# Fitting an antibody to an acidic helix and its neighbouring loop

How do you grip a surface that mixes charge with grease? Our target, a pyridoxamine 5'-phosphate oxidase family protein from Actinomycetes, presents a helix where glutamates sit among valines and prolines, followed by a largely nonpolar loop. Covering a carboxylate costs it water, so a binder has to offer hydrogen bonds in return while also fitting the hydrocarbon next door.

The structures and binding effects we discuss, however plausible, are computed and have not been measured.

Here is the target: MQDERLTVIDPDECASLLRGSHLGRIALTDGDLPMILPVNFVVDDGDVVFRTSSGSLLAAAVAREPMAFEIDGIEARTRTGWSVLVRGHAQEVTDPAEVVRLEELELVPWAPGDRPHYIRVSAAQTSGRRITVPPVPSEYWG

And here is the starting antibody Fv: VH: EVQLVESGGGLVQPGGSLRLSCAASGYTFTNYAHHWVRQAPGKGLEWVARVIPNPGRESYNQKFKGRFTLSVDNSKNTAYLQMNSLRAEDTAVYYCARHNLFWWGQGTLVTVSS VL: DIQMTQSPSSLSASVGDRVTITCRSSQSALGSSGYNMLHWYQQKPGKAPKLLIYTASNLQSGVPSRFSGSGSGTDFTLTISSLQPEDFATYFCSQSSSLGATFGQGTKVEIK

A model of the two together, with the target as the first chain:
């Protein structure tokens, strides 16, 4: 393991990576077991916003439960990559004026089916990590 | 407080060009779509274009296809409407408006005349 | 392309009258969120439009309660329950979607 290959991504770059992505993974507790689901999302005033149907995600948001949200990118050829993690509490967006504003921002679910509910995860903690290109070995020849 | 201030209107000859500006203040510019809407003298309202500043997606009324270009400068909280190949029928007051046309500026007059 | 038709194009009414204006859209205004993306505006001469009603029936803050909206899908109505002198204006409906916005042609309301 090489410590220089694993670096912390600063907050501004984390925000930039979040804004440049449109698919992530939301994690929550469903009963006493964890659940992870893919969601399309937008960043709104630093928070993560996504759409859902009735079910566990909506129930958790109505209860204002904690959620985690993650995005990443990898390059297998060079074995490099990055990840960004957002941790916060969920809530449903119910103000009609806010729903209208968020709909205009063109959050488009990729999965088929009706998803009329908007869920906001308030970003209490945001962190990111990056893995860079390995050093070239120099112990050749003598 | 939310403010939208249009500028850049004036008199221009047919075939000419003009760039309108919409300077925004009192809110986070990138959280909202911004629109241009025009109104010819004595006529109704006509939607021109909209931009969603993050990631920068634009939509246009097809009536203006190829003649009008909308852009944004997020560092200046400003939306722009570049109008080319202007015609007499483009004479109107041009309004800037924020998200779903909920907030409007005062408008700027564009007159296209010989 | 969405087309919006308002009726009537103009009307005259007395202070205290109930006034109704209709707006018909060529396509459903129902958005993916379940709200009708249909909004009503008032415009006085020389002024920018002012939002009255959003999502068909929600009254914008600061707008008098004599204004109300109803309808769904393609047919919508703006009602002024008791017309006041300051309500002399032109009224527009609009429909918004991910592809842009469309306005009705307007309804001019004249007092008396």
């Amino acid at each position: 393991m090489q410590d220089e290959r694993l670096t912390v991504i600063d907050p501004d770059e984390c925000a930039s990576l979040l804004r440049g992505s449109h698919l992530g993974r939301i994690a929550l507790t469903d009963g006493d077991l964890p659940m992870i689901l893919p969601v399309n999302f937008v960043v709104d005033d630093g928070d993560v916003v996504f759409r859902t149907s009735s079910g566990s995600l909506l129930a958790a948001a109505v209860a204002r439960e904690p959620m985690a949200f993650e995005i990443d990118g990898i390059e297998a050829r060079t074995r490099t990559g990055w990840s960004v993690l957002v941790r916060g509490h969920a809530q449903e967006v119910t103000d009609p004026a806010e729903v209208v504003r968020l709909e205009e921002l063109e959050l488009v679910p990729w999965a088929p089916g009706d998803r009329p509910h908007y869920i906001r995860v308030s970003a209490a903690q945001t962190s990111g990590r990056r893995i860079t290109v390995p050093p070239v070995p120099s112990e050749y020849w003598g | 407080e939310v403010q939208l201030v249009e500028s850049g209107g004036g008199l221009v000859q047919p075939g000419g060009s003009l760039r309108l500006s919409c300077a925004a203040s009192g809110y986070t510019f990138t959280n909202y779509a911004h629109h241009w809407v025009r109104q010819a003298p004595g006529k109704g309202l006509e939607w021109v274009a909209r931009v969603i500043p993050n990631p920068g997606r634009e939509s246009y009324n097809q009536k203006f296809k190829g003649r009008f270009t909308l852009s944004v400068d997020n560092s200046k909280n400003t939306a722009y409407l570049q109008m080319n190949s202007l015609r007499a029928e483009d004479t109107a007051v041009y309004y800037c408006a924020r998200h779903n046309l909920f907030w409007w500026g005062q408008g700027t007059l564009v007159t296209v005349s010989s | 392309d969405i087309q919006m038709t308002q009726s009537p194009s103009s009307l005259s009414a007395s202070v205290g009258d109930r006034v109704t204006i209709t707006c018909r859209s060529s396509q459903s205004a129902l958005g993916s969120s379940g709200y009708n993306m249909l909004h009503w505006y008032q415009q006085k001469p020389g002024k920018a439009p002012k939002l009255l009603i959003y999502t068909a029936s929600n009254l914008q803050s600061g707008v008098p309660s004599r204004f109300s909206g109803s309808g769904s899908g393609t047919d919508f109505t703006l009602t002024i329950s008791s017309l006041q002198p300051e309500d002399f204006a032109t009224y527009f409906c609009s429909q918004s979607s991910s592809l842009g916005a469309t306005f009705g042609q307007g309804t001019k309301v004249e007092i008396k």

HC and LC mark the antibody's heavy and light chains, and residues without a prefix belong to the target. Numbering runs sequentially along each chain. Each variant is built on, and compared with, the best design so far, which we call the reference.

## LC S32N and LC S33V

We begin with LC S32N and LC S33V. Predicted affinity for the target worsens.

Both serines sit in CDR-L1 and hydrogen-bond to E103, with LC S32 also bonding to R51. The asparagine keeps the bonds to E103 but merely rests against R51. The valine has no hydroxyl, and gives up its bond to lie against V99 and Y118. HC N31 and HC N100 lose bonds too. Removing a partner from E103 may be the cost, though we cannot separate the swaps. We keep the starting design.

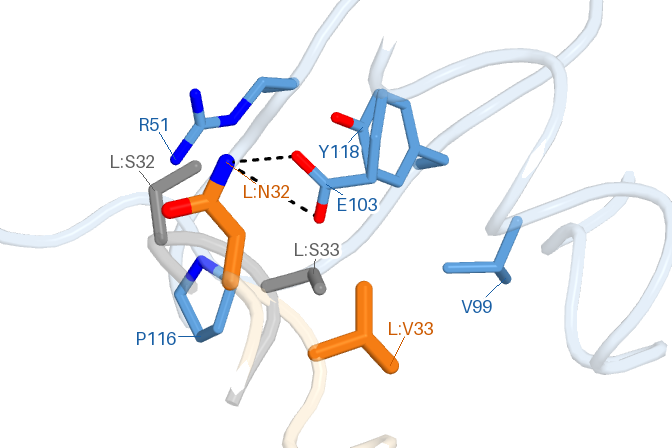
LC S32N and LC S33V near R51, V99, E103 and Y118, with old side chains gray, new ones orange and target residues blue. Dashes in these pictures mark polar contacts in a single prediction; some don't hold up in repeat predictions, and the text doesn't count them.

## HC H99N and LC Y54F

For the variant with HC H99N and LC Y54F, modelled binding improves.

In CDR-H3, asparagine leans on R101 as histidine did. In the light-chain framework, phenylalanine covers P96 and A97 as tyrosine did, and such a nonpolar patch has little use for a hydroxyl. Meanwhile HC N100 slips away from V100, so the contacts don't explain the gain. Both swaps enter the reference.

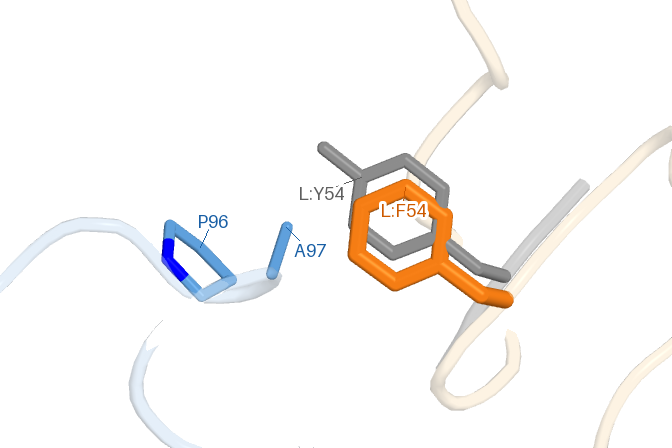
LC Y54F beside P96 and A97.

## HC Y32Q and LC S96L

Per the model, binding after HC Y32Q and LC S96L moves upward.

Glutamine takes over the ring's contact with R101 in CDR-H1. In CDR-L3, leucine just grazes E104, where serine had no steady partner. Nearby, HC N31 gains a hydrogen bond to D44, HC N100 returns to V100, and the LC S33 backbone bonds to E103. The benefit may therefore come from how the neighbours settle. We carry both forward.

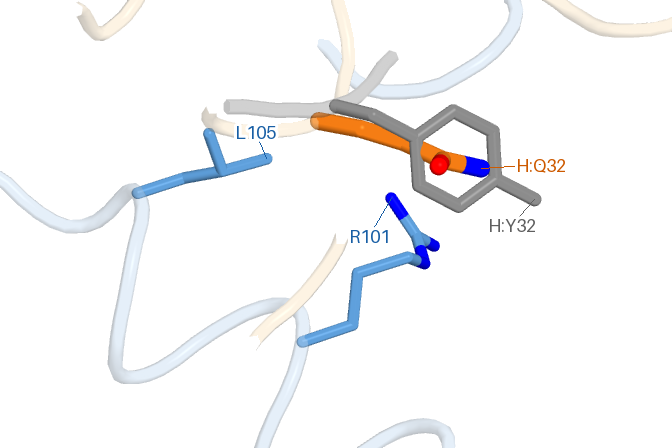
HC Y32Q with R101 and L105.

## LC S33T and LC T55N

The computed binding call for LC S33T with LC T55N is a loss.

Threonine keeps a hydrogen bond to E103 and adds contact with V99, P116 and Y118, but the backbone bond to E103 goes. In CDR-L2, LC T55 sat against V100, and asparagine only brushes V100 and P96. LC Y35 also leaves V100, and LC N58 leaves P96. Looser cover of the helix could be responsible, as could a branched side chain at LC 33. The reference stands.

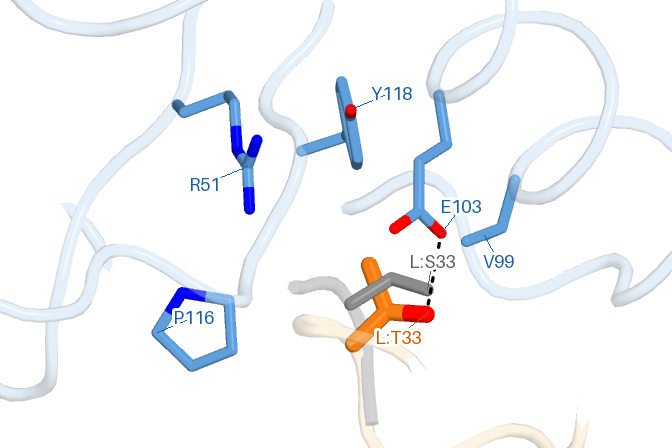
LC S33T among R51, V99, E103, P116 and Y118.

## HC R57L and LC N58E

Now, when it comes to HC R57L and LC N58E, predicted binding stays about where it was.

HC R57, in CDR-H2, starts out in a salt bridge with E106, but in this reference it only skims L105 and E106. Leucine skims L107 instead. In CDR-L2, glutamate meets P96 just as asparagine did. Little appears to be given up or gained, and we keep neither swap.

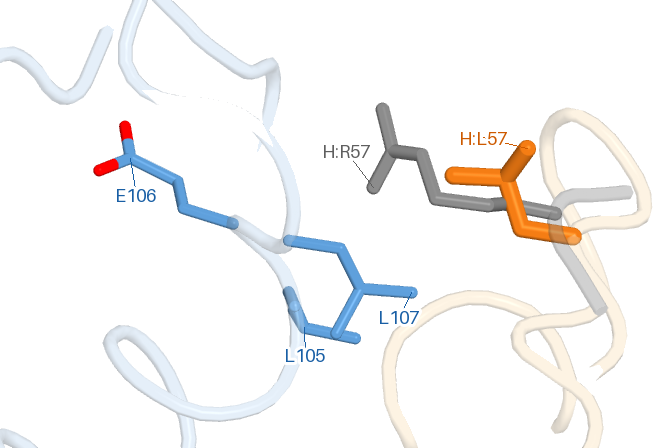
HC R57L near L105, E106 and L107.

## HC N100T and LC N58E

For HC N100T with LC N58E, the model expects binding to hold.

In CDR-H3, HC N100 bonds to the V100 backbone and, through both side chain and backbone, to E104. Threonine retains only the backbone bond and packing with E104, and LC Y35 loses touch with V100. LC E58 again rests on P96. The contacts don't explain this tolerance, though perhaps the backbone bond is the part that matters. The reference is unchanged.

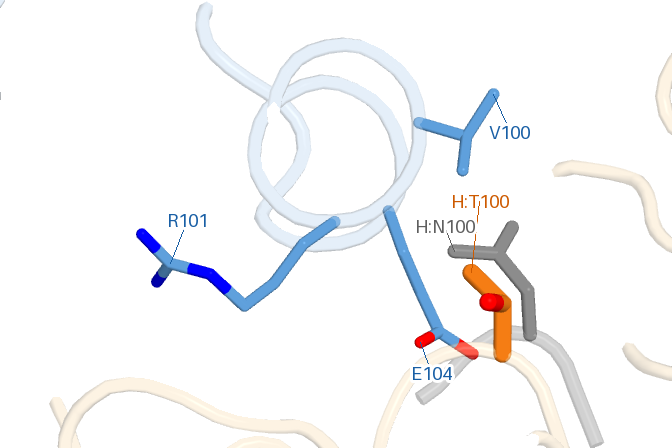
HC N100T with V100, R101 and E104.

## HC N31D and LC G31R

Next come HC N31D and LC G31R. Predicted affinity worsens.

HC N31, in CDR-H1, bonds to D44 and D45, and through its backbone to R101. Aspartate forms a salt bridge with R19 and bonds to the D45 backbone, but lets go of D44 and R101. In CDR-L1, arginine makes a salt bridge to E103, which glycine hardly reached. Despite some added packing, HC N100 loses a bond to E104 and LC S32 its backbone bond to E103.

The new ion pairs may not repay those losses, and a carboxylate beside D44 and D45 invites repulsion. We set both swaps aside.

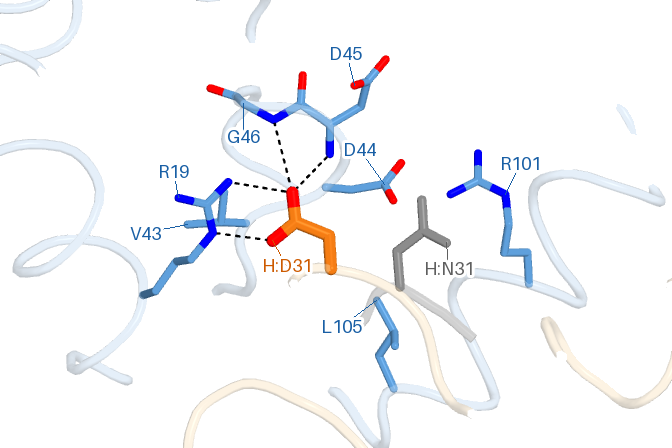
HC N31D among R19, D44, D45 and R101.

## HC P55I and LC F54Y

For the variant with HC P55I and LC F54Y, modelled binding persists essentially unchanged.

Isoleucine in CDR-H2 lightly touches L105 and E106, where proline had no lasting contact. The restored tyrosine covers P96 and A97 as before. Either ring seems to serve, which hints that HC H99N mattered more in the earlier pair, although no variant isolates it. We stay with the reference.

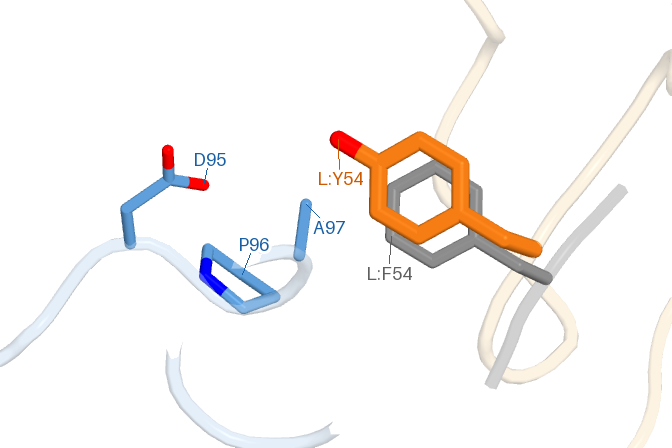
LC F54Y next to D95, P96 and A97.

## LC S32N and LC S98P

Per the model, LC S32N together with LC S98P moves binding upward.

LC S32 bonded to R51 and E103. Asparagine keeps the backbone bond to E103, nestles against R51 and W110, and bonds to the backbone of P109 and A111. In CDR-L3, proline replaces an unengaged serine and fits against V108, P109 and W110. LC L30 also reaches P112, LC M37 meets E103, and HC R57 bonds to the E106 backbone, while HC Q32 leaves R101.

The likely gain is a hold on the loop, with an amide for its backbone and a rigid ring for its nonpolar side chains. Notice that LC S32N fared differently alongside LC S33V, so context matters. Both swaps join the reference.

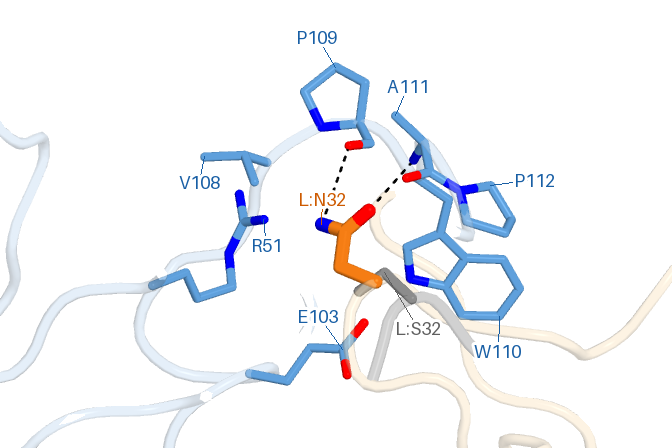
LC S32N with R51, E103, P109, W110 and A111.

## HC N31Q and LC L96F

The computed call for HC N31Q with LC L96F is a loss of binding.

The longer glutamine keeps the backbone bond to R101 but touches D45 without bonding to it. Leucine grazed E104 and W110, whereas phenylalanine grazes only E104. LC N32 loses its bonds to P109 and A111, and HC R57 its bond to E106. The bulkier ring may be unsettling the hold on the loop. Neither swap is kept.

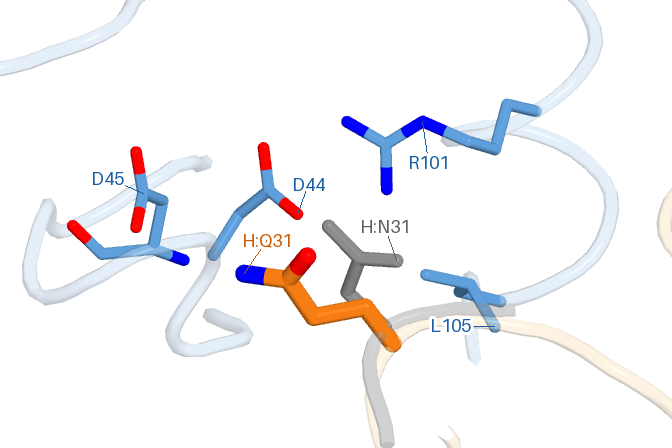
HC N31Q near D44, D45 and R101.

## HC N31T and HC P55R

When it comes to HC N31T and HC P55R, predicted binding stays roughly level.

Threonine also trades the D45 bond for simple contact, here with D44 and D45, and keeps the backbone bond to R101. Arginine reaches H22, where proline had no partner. HC N54 gains a bond to the V43 backbone, while HC N100 loses one to E104 and LC M37 leaves E103. The D45 bond thus looks dispensable, or else compensated. The reference remains.

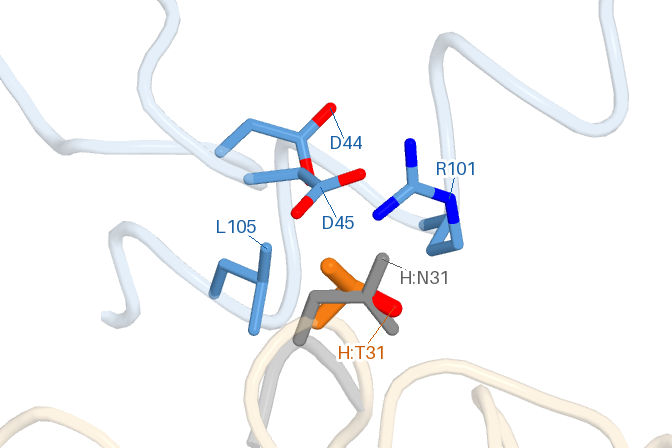
HC N31T beside D44, D45 and R101.

## LC L30M and LC Y35M

For LC L30M and LC Y35M, the model expects binding to hold.

These CDR-L1 methionines inherit the old contacts: LC M30 with P112, and LC M35 with P96, V99 and V100. HC Q32 returns to R101, and LC N32 drops its bond to P109. These patches apparently want nonpolar cover without insisting on one shape. We adopt neither swap.

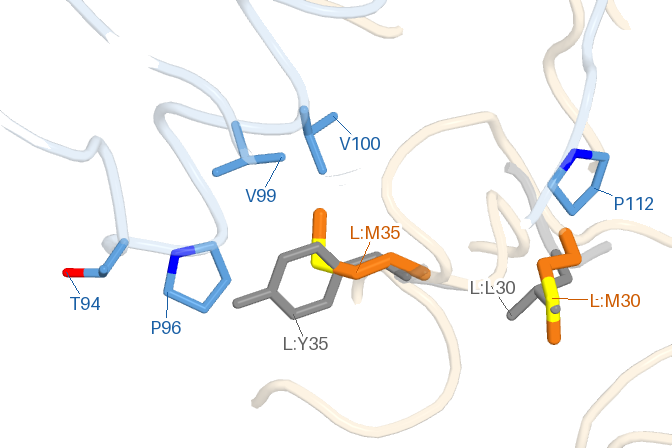
LC Y35M and LC L30M with P96, V99, V100 and P112.

## LC L96F and LC S97E

We turn to LC L96F with LC S97E. Predicted affinity worsens.

In CDR-L3, phenylalanine again loses leucine's light touch on W110. LC S97 lay against W110, but glutamate finds no steady partner. LC N32 loses W110 and its P109 bond, and LC L30 leaves P112. Both variants carrying LC L96F loosen the grip on this loop, which casts suspicion on the ring, though a charge beside tryptophan may also hurt. We retain the reference.

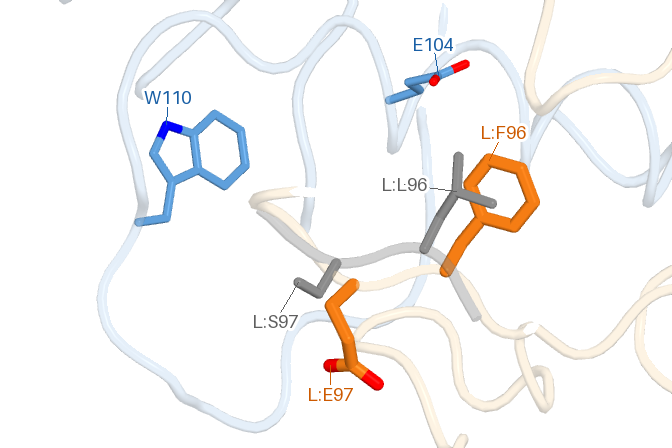
LC L96F and LC S97E near E104 and W110.

## HC N100P and LC N32S

For the variant with HC N100P and LC N32S, modelled binding deteriorates.

Proline still touches V100 and E104, but with no backbone NH or side-chain amide it loses the hydrogen bonds, including the one threonine preserved. Serine bonds to E103 but abandons R51, P109, W110 and A111. LC P98 comes off V108 and P109, and LC Y35 off V100. Helix and loop contacts both suffer, so either swap could be responsible. Neither goes forward.

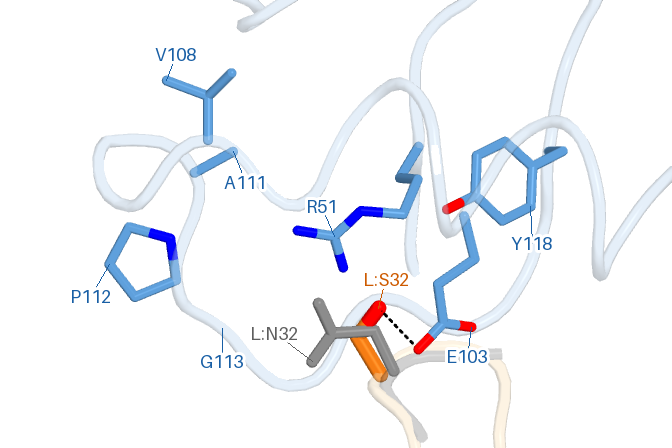
LC N32S with R51, E103, V108, A111 and P112.

## What this target asks for

The best design carries HC Y32Q and HC H99N, with LC S32N, LC Y54F, LC S96L and LC S98P. It is predicted to bind far better than the start, with a confidently modelled interface.

Its sequence is: VH: EVQLVESGGGLVQPGGSLRLSCAASGYTFTNQAHHWVRQAPGKGLEWVARVIPNPGRESYNQKFKGRFTLSVDNSKNTAYLQMNSLRAEDTAVYYCARNNLFWWGQGTLVTVSS VL: DIQMTQSPSSLSASVGDRVTITCRSSQSALGNSGYNMLHWYQQKPGKAPKLLIFTASNLQSGVPSRFSGSGSGTDFTLTISSLQPEDFATYFCSQLSPLGATFGQGTKVEIK

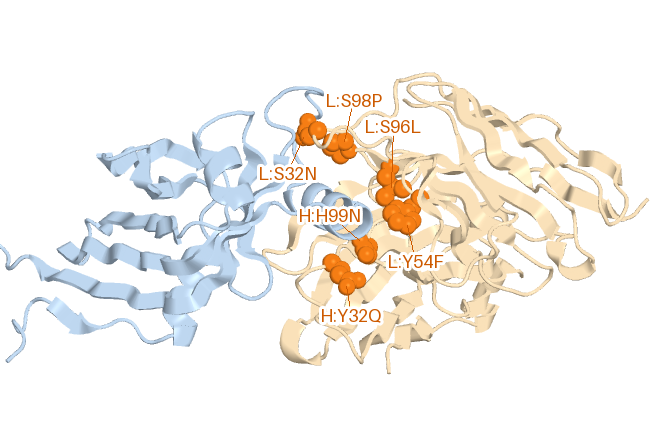
The final complex, with the target pale blue, the binder pale orange and side chains that differ from the start as orange spheres.

Because the swaps came in pairs, our lessons are inferences. The predictions favor hydrogen-bond donors around the helix glutamates: serine at LC 33 for E103, and HC H35, HC R50 and a free backbone NH at HC 100 for E104. They favor a short, neutral polar residue at HC 31, beside D44 and D45, with its backbone bonded to R101.

For the helix's nonpolar face, from P96 to V100, they favor tyrosine or methionine at LC 35 and an aromatic ring at LC 54. For the loop from V108 to P112, they favor asparagine at LC 32 together with proline at LC 98, supported by a nonpolar side chain at LC 30.

They argue against branching at LC 33, phenylalanine at LC 96, glutamate at LC 97, proline at HC 100, and new salt bridges that come at the expense of existing backbone hydrogen bonds.